# Design review: an antibody Fv against a DUF4398 domain-containing protein

The target is an archaeal DUF4398 domain-containing protein, possibly a single domain of it.

Target sequence (residues cited without a prefix): MADEKGGKQMAAFLIKKGDYLSGLAVTHAQSAEHEKAKKLYLQAASWYKKAGAEEKKKGAISLAREQASLEQEADK

Starting Fv (heavy chain H: and light chain L:, each numbered sequentially): VH: EVQLEQSGAELMKPGASVKISCKATGYTFTKYLMEWIKQRPGHSLEWIGEIRPARGSAYYNEKVKGKVTFTADASSNTAYMQLSSLTSEDSAVYYCARRGYSDSYWGQGTTLTVSS VL: DIELTQSPATLSVTPGDSVSLSCRASQSFVPQFHWYQQKSHESPRLLIKYDKHRESGIPSRFSGSGSGTDFTLSINSVETEDFGVYFCQQINALPRTFGGGTKLDIK

All structures and outcomes are computed rather than measured, with each effect judged by comparing how the predicted interfaces score.

## Variant 1

With H:L33S, H:E50M and L:L94N, the design scores far below its parent, the starting Fv. In the parent, H:L33 rests against E66, H:E50 hydrogen-bonds to S62, and L:L94 covers K58 and G59. The variant has no reliable pose. Losing two hydrophobic side chains and a hydrogen-bond partner is a plausible cause, but the edits cannot be separated.

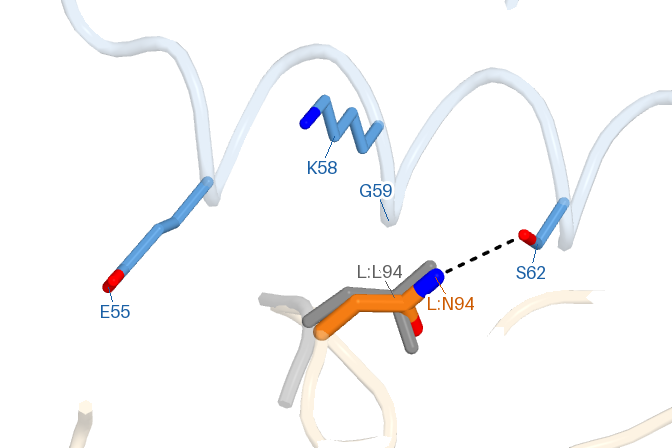
L:L94N near E55, K58 and G59, with the old side chain gray, the new one orange and target residues blue. Throughout, dashed lines are the polar contacts of just the one model drawn; the text goes by what most predictions agree on, which may be fewer bonds.

## Variant 2

H:T28L, H:R99G and L:Y50K together are disfavored by the calculation. The parent's H:R99 forms a salt bridge with E66, L:Y50 lies against V26, and H:T28 only grazes E73. The new pose is uncertain, but glycine cannot supply the salt bridge, and lysine may cover a valine less well than an aromatic ring does.

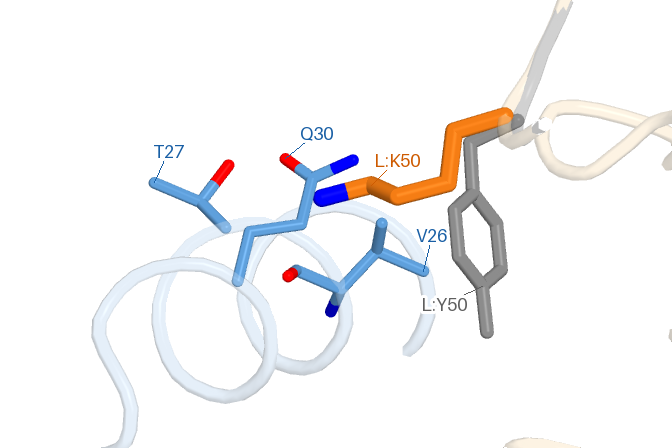
L:Y50K near V26, T27 and Q30, overlaid on the parent's pose.

## Variant 3

After H:E50S, H:R99E and L:P95Y, predicted binding is much weaker. The original residues contact S62, E66 and E55 respectively, and their replacements cannot be placed with confidence. A glutamate facing E66 would turn attraction into repulsion, which may contribute.

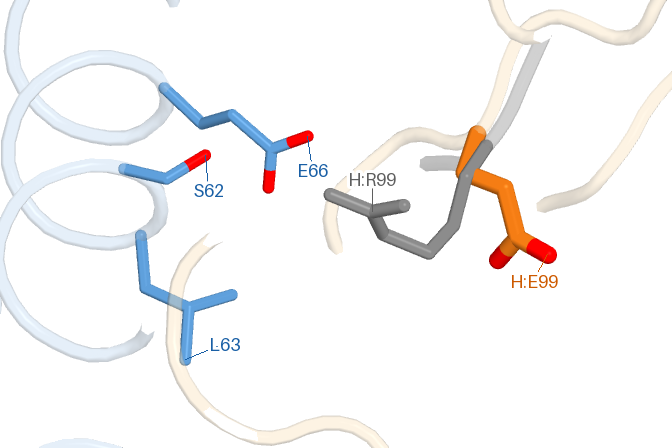
H:R99E near S62, L63 and E66, overlaid on the parent's pose.

## Variant 4

The combination of H:R99N, L:V30N and L:Q32W is far inferior by the score, and no dependable pose emerges. Asparagine lacks the charge to pair with E66, while tryptophan may be too bulky where L:Q32 fits against V26 and hydrogen-bonds to Y41. L:V30 has little contact to lose, only skimming D19, S22 and G23.

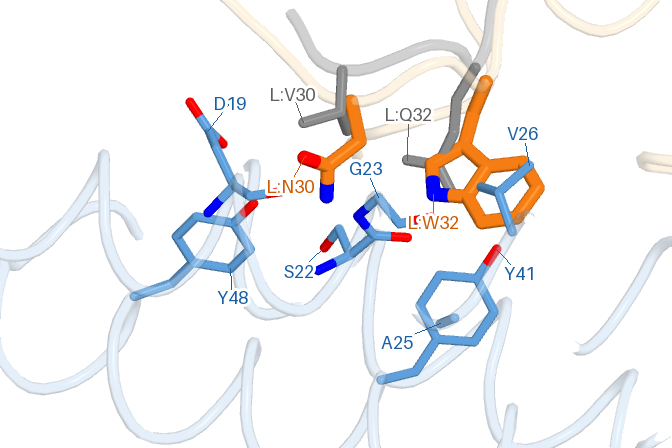
L:Q32W and L:V30N near D19, S22, V26 and Y41, overlaid on the parent's pose.

## Variant 5

L:H53I scores about level with the parent and is not kept. Histidine lies against Q30 and hydrogen-bonds to it, whereas isoleucine hardly reaches it. L:P95 also loses its packing against E55. Neither interaction appears to matter much in this setting.

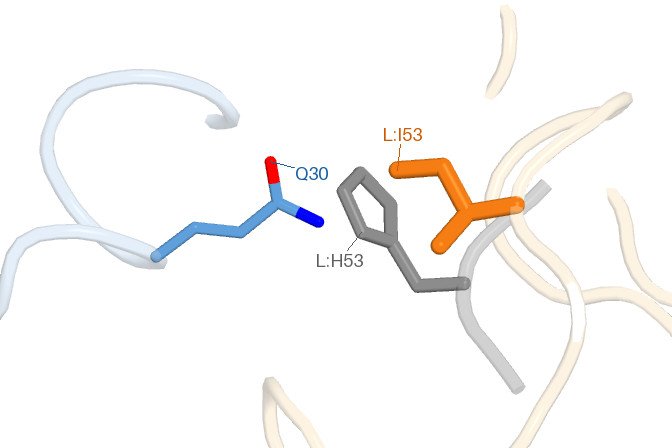
L:H53I beside Q30.

## Variant 6

With H:R99F alone, the Fv is predicted to bind far more weakly. Phenylalanine offers bulk but cannot form the salt bridge to E66, and the pose becomes uncertain. This single edit shows that the position matters in its own right, probably through its charge.

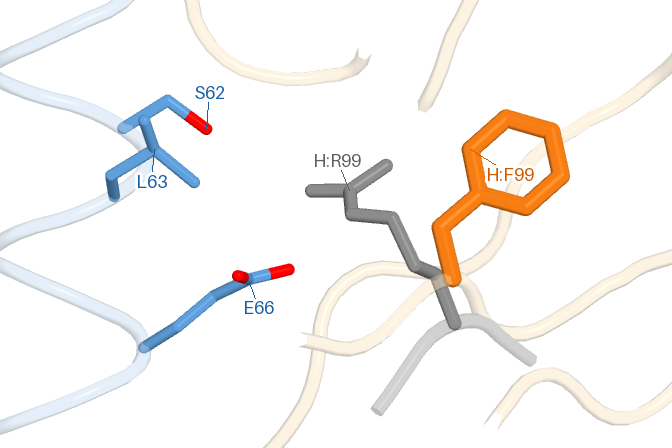
H:R99F near S62, L63 and E66, overlaid on the parent's pose.

## Variant 7

H:L33M, H:Y101A and L:L94I are favored by the calculation, and this variant becomes the parent. H:M33 still rests against E66, and L:I94 keeps both the backbone hydrogen bond to E55 and the packing against K58 and G59. H:A101 gives up the tyrosine's hydrogen bond to Y41 and its packing against A29, Q67 and L70, now only brushing A29.

Elsewhere, L:F29 gains contact with D19 and L:R96 bonds to the G59 backbone, while L:P95 loosens from E55. Removing the large ring may let the other loops settle better, although no edit can be credited alone.

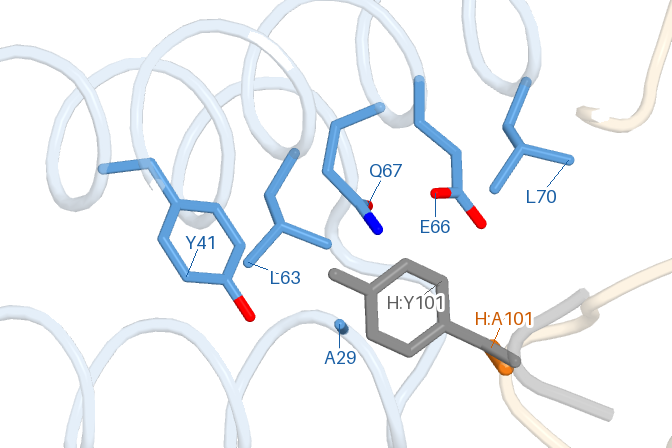
H:Y101A among A29, Y41, Q67 and L70.

## Variant 8

H:R99D scores far below the new parent. The salt bridge to E66 is no longer possible, and there is no trustworthy pose. Aspartate could repel E66, but neutral phenylalanine also fares badly here, so loss of the long, positive side chain is the simpler explanation.

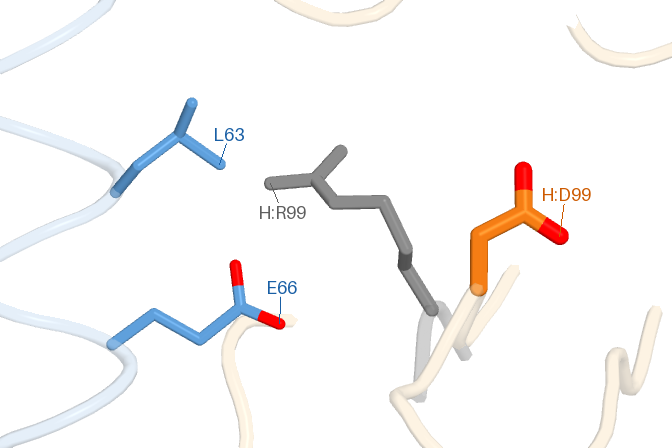
H:R99D near L63 and E66, overlaid on the parent's pose.

## Variant 9

H:Y59P makes predicted binding much weaker. The tyrosine lies against S62 and hydrogen-bonds to R65, while the proline variant cannot be reliably placed. Proline probably forfeits those contacts and may also distort the backbone of this heavy-chain CDR2 segment.

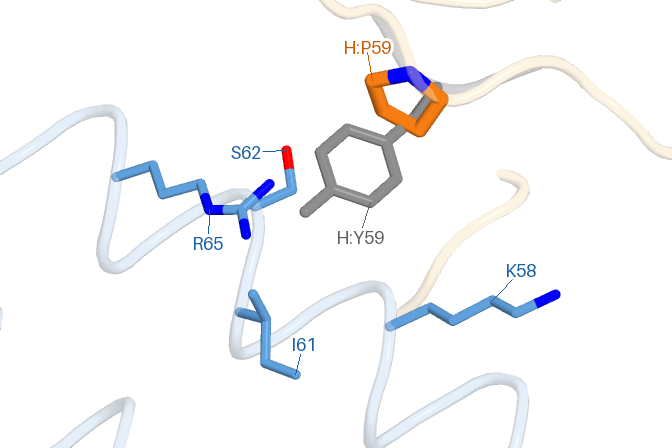
H:Y59P near K58, S62 and R65, overlaid on the parent's pose.

## Variant 10

L:R96K is superior by the score and is carried forward. Arginine hydrogen-bonds to S62 and the G59 backbone. Lysine keeps the S62 bond and exchanges the other for a salt bridge with E66. Giving that glutamate a second positive partner alongside H:R99 likely explains the gain.

The surroundings shift too. H:Y32 moves its packing from L70 to S69, and H:K31 settles against Q72 while nearing the like-charged K76. L:F29 loses its packing with D19, as does L:I94 with G59.

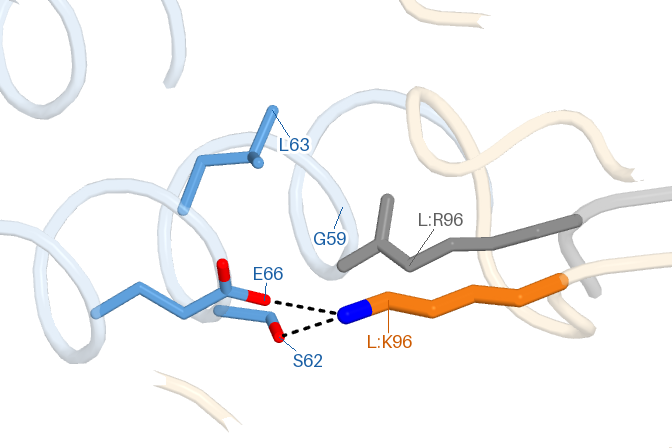
L:R96K among G59, S62, L63 and E66.

## Variant 11

Together, H:R52Y, H:R99Q and H:A101R are strongly disfavored by the calculation. In the parent, H:R52 lies against R65 despite their like charges, and H:A101 just reaches L70 and E73. The variant's pose is unresolved. Any relief of repulsion at R65 may be outweighed by losing the H:R99 salt bridge or by crowding from H:R101.

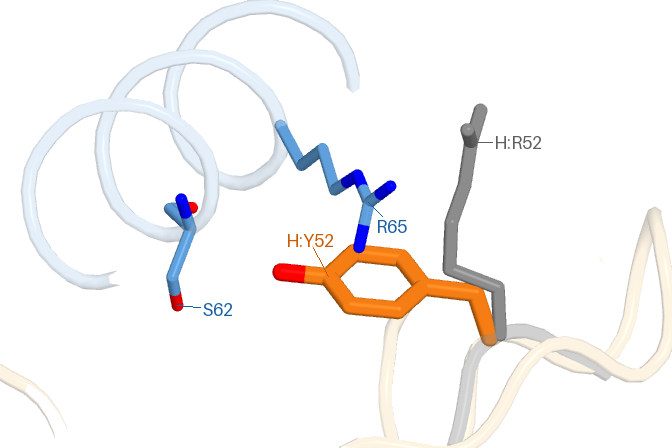
H:R52Y near S62 and R65, overlaid on the parent's pose.

## Variant 12

The H:S57V variant is predicted to bind much more weakly. Serine only grazes R65, and valine makes no consistent target contact. H:R98 gains a salt bridge with E73, and H:K31 is no longer close to K76. Both shifts look helpful, so the contacts do not explain the result.

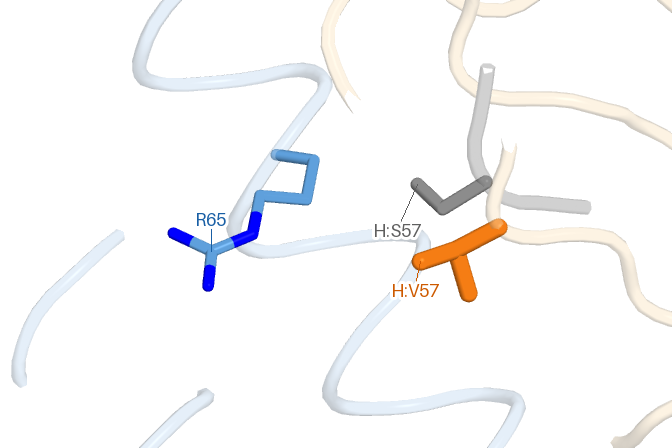
H:S57V beside R65.

## Variant 13

L:P95V is far inferior to the parent by the score. Both residues make only marginal contact with E55. L:I94 gains packing against E55, but H:Y32 loses a hydrogen bond to E73, and H:M33 and H:R52 lose their packing against R65. Proline may hold the light-chain CDR3 in a shape that also helps seat the heavy chain.

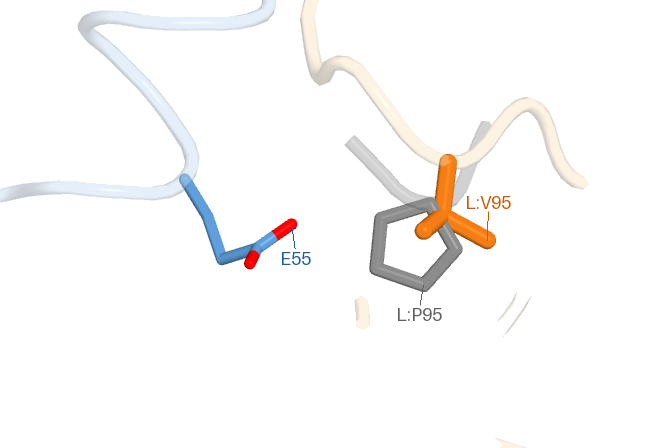
L:P95V beside E55.

## Variant 14

With H:S102K, predicted binding is stronger, and the variant becomes the parent. Serine hydrogen-bonds to E73 through both backbone and side chain. Lysine keeps only the backbone bond, and H:Y32 also loses its bond to E73. These contacts do not account for the gain. Longer-range attraction to the acidic E73 may help, though no salt bridge is seen.

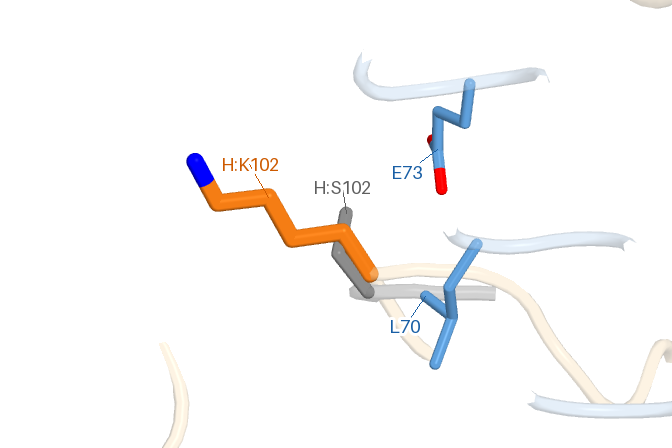
H:S102K near L70 and E73.

## Variant 15

Combining H:Y59I, L:K52W and L:I94H gives a design that scores far below the parent and docks differently. H:Y59 lies against K58 and R65, whereas H:I59 meets L70. L:I94 holds the E55 backbone and touches K58, whereas L:H94 sits against L63 and hydrogen-bonds to E66. L:W52 loses the lysine's faint contact with Q30. The new contacts apparently fail to replace the old arrangement, and it is unclear which edit drives the move.

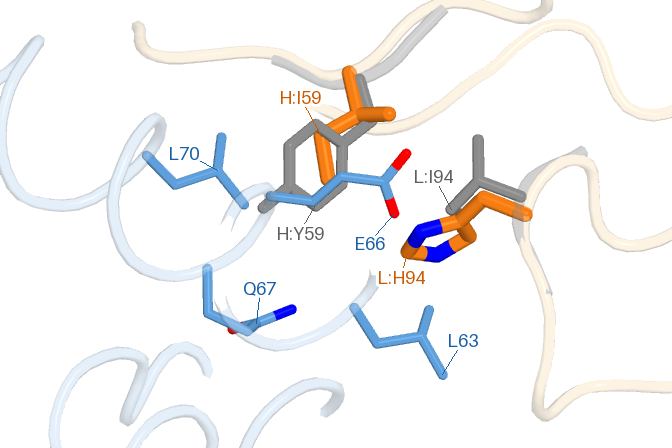
L:I94H and H:Y59I near L63, E66 and L70, with the parent overlaid on the new pose.

## Variant 16

H:R99T, H:G100T and L:F29V weaken predicted binding. H:T99 scarcely reaches E66, and L:V29 loses the ring's contact with D19. H:T100 fits against E66 and L70, which glycine only skims.

Elsewhere, H:Y32 bonds to E73, the H:A101 backbone bonds to E66, and H:K102 trades its E73 bond for packing against L70. H:M33 loses its packing with E66, and L:Q32 its bond to Y41. The added contacts seem unable to offset these losses and the missing salt bridge.

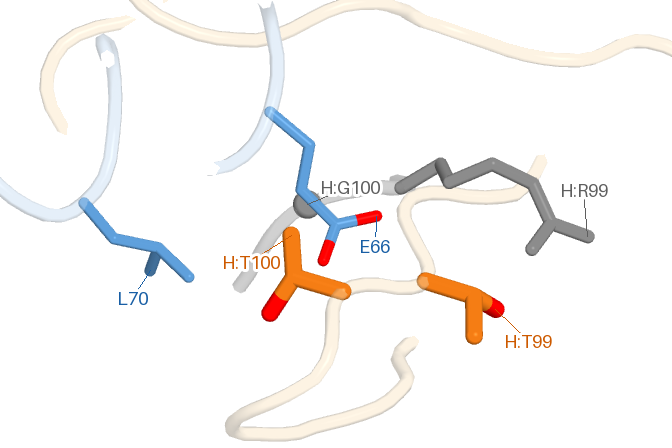
H:G100T and H:R99T near E66 and L70, with the parent overlaid on the new pose.

## The final design

Variant 14 is the best overall, carrying H:L33M, H:Y101A, H:S102K, L:L94I and L:R96K. It scores far above the starting Fv, and its interface is predicted with confidence.

Final sequence: VH: EVQLEQSGAELMKPGASVKISCKATGYTFTKYMMEWIKQRPGHSLEWIGEIRPARGSAYYNEKVKGKVTFTADASSNTAYMQLSSLTSEDSAVYYCARRGAKDSYWGQGTTLTVSS VL: DIELTQSPATLSVTPGDSVSLSCRASQSFVPQFHWYQQKSHESPRLLIKYDKHRESGIPSRFSGSGSGTDFTLSINSVETEDFGVYFCQQINAIPKTFGGGTKLDIK

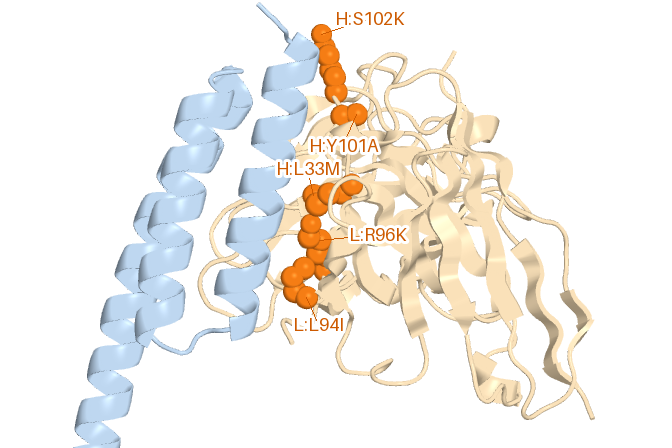
The final complex, with the target pale blue, the binder pale orange and side chains that differ from the start as orange spheres.

## What this target wants from a binder

The predictions favor long, positive side chains facing the target's helical glutamates. E66 is central, forming salt bridges with H:R99 and L:K96, and lysine is preferred to arginine at the latter position. Near E73, H:K102 is preferred to serine.

Around that center, the favored design places the hydrophobic H:M33 against R65 and E66 and the aromatic H:Y59 against K58 and R65. L:I94 covers K58 and holds E55 through its backbone. Polar H:E50 and L:Q32 hydrogen-bond to S62 and Y41, and a small residue suffices at H:A101. Of these positions, only H:Y59 is tested alone.

The calculations argue most consistently against replacing H:R99, since every variant that does so scores below its parent. They also strongly disfavor H:Y59P, H:S57V and L:P95V. The last two alter residues that hardly touch the target, so sparse contact does not mean a position is free to change.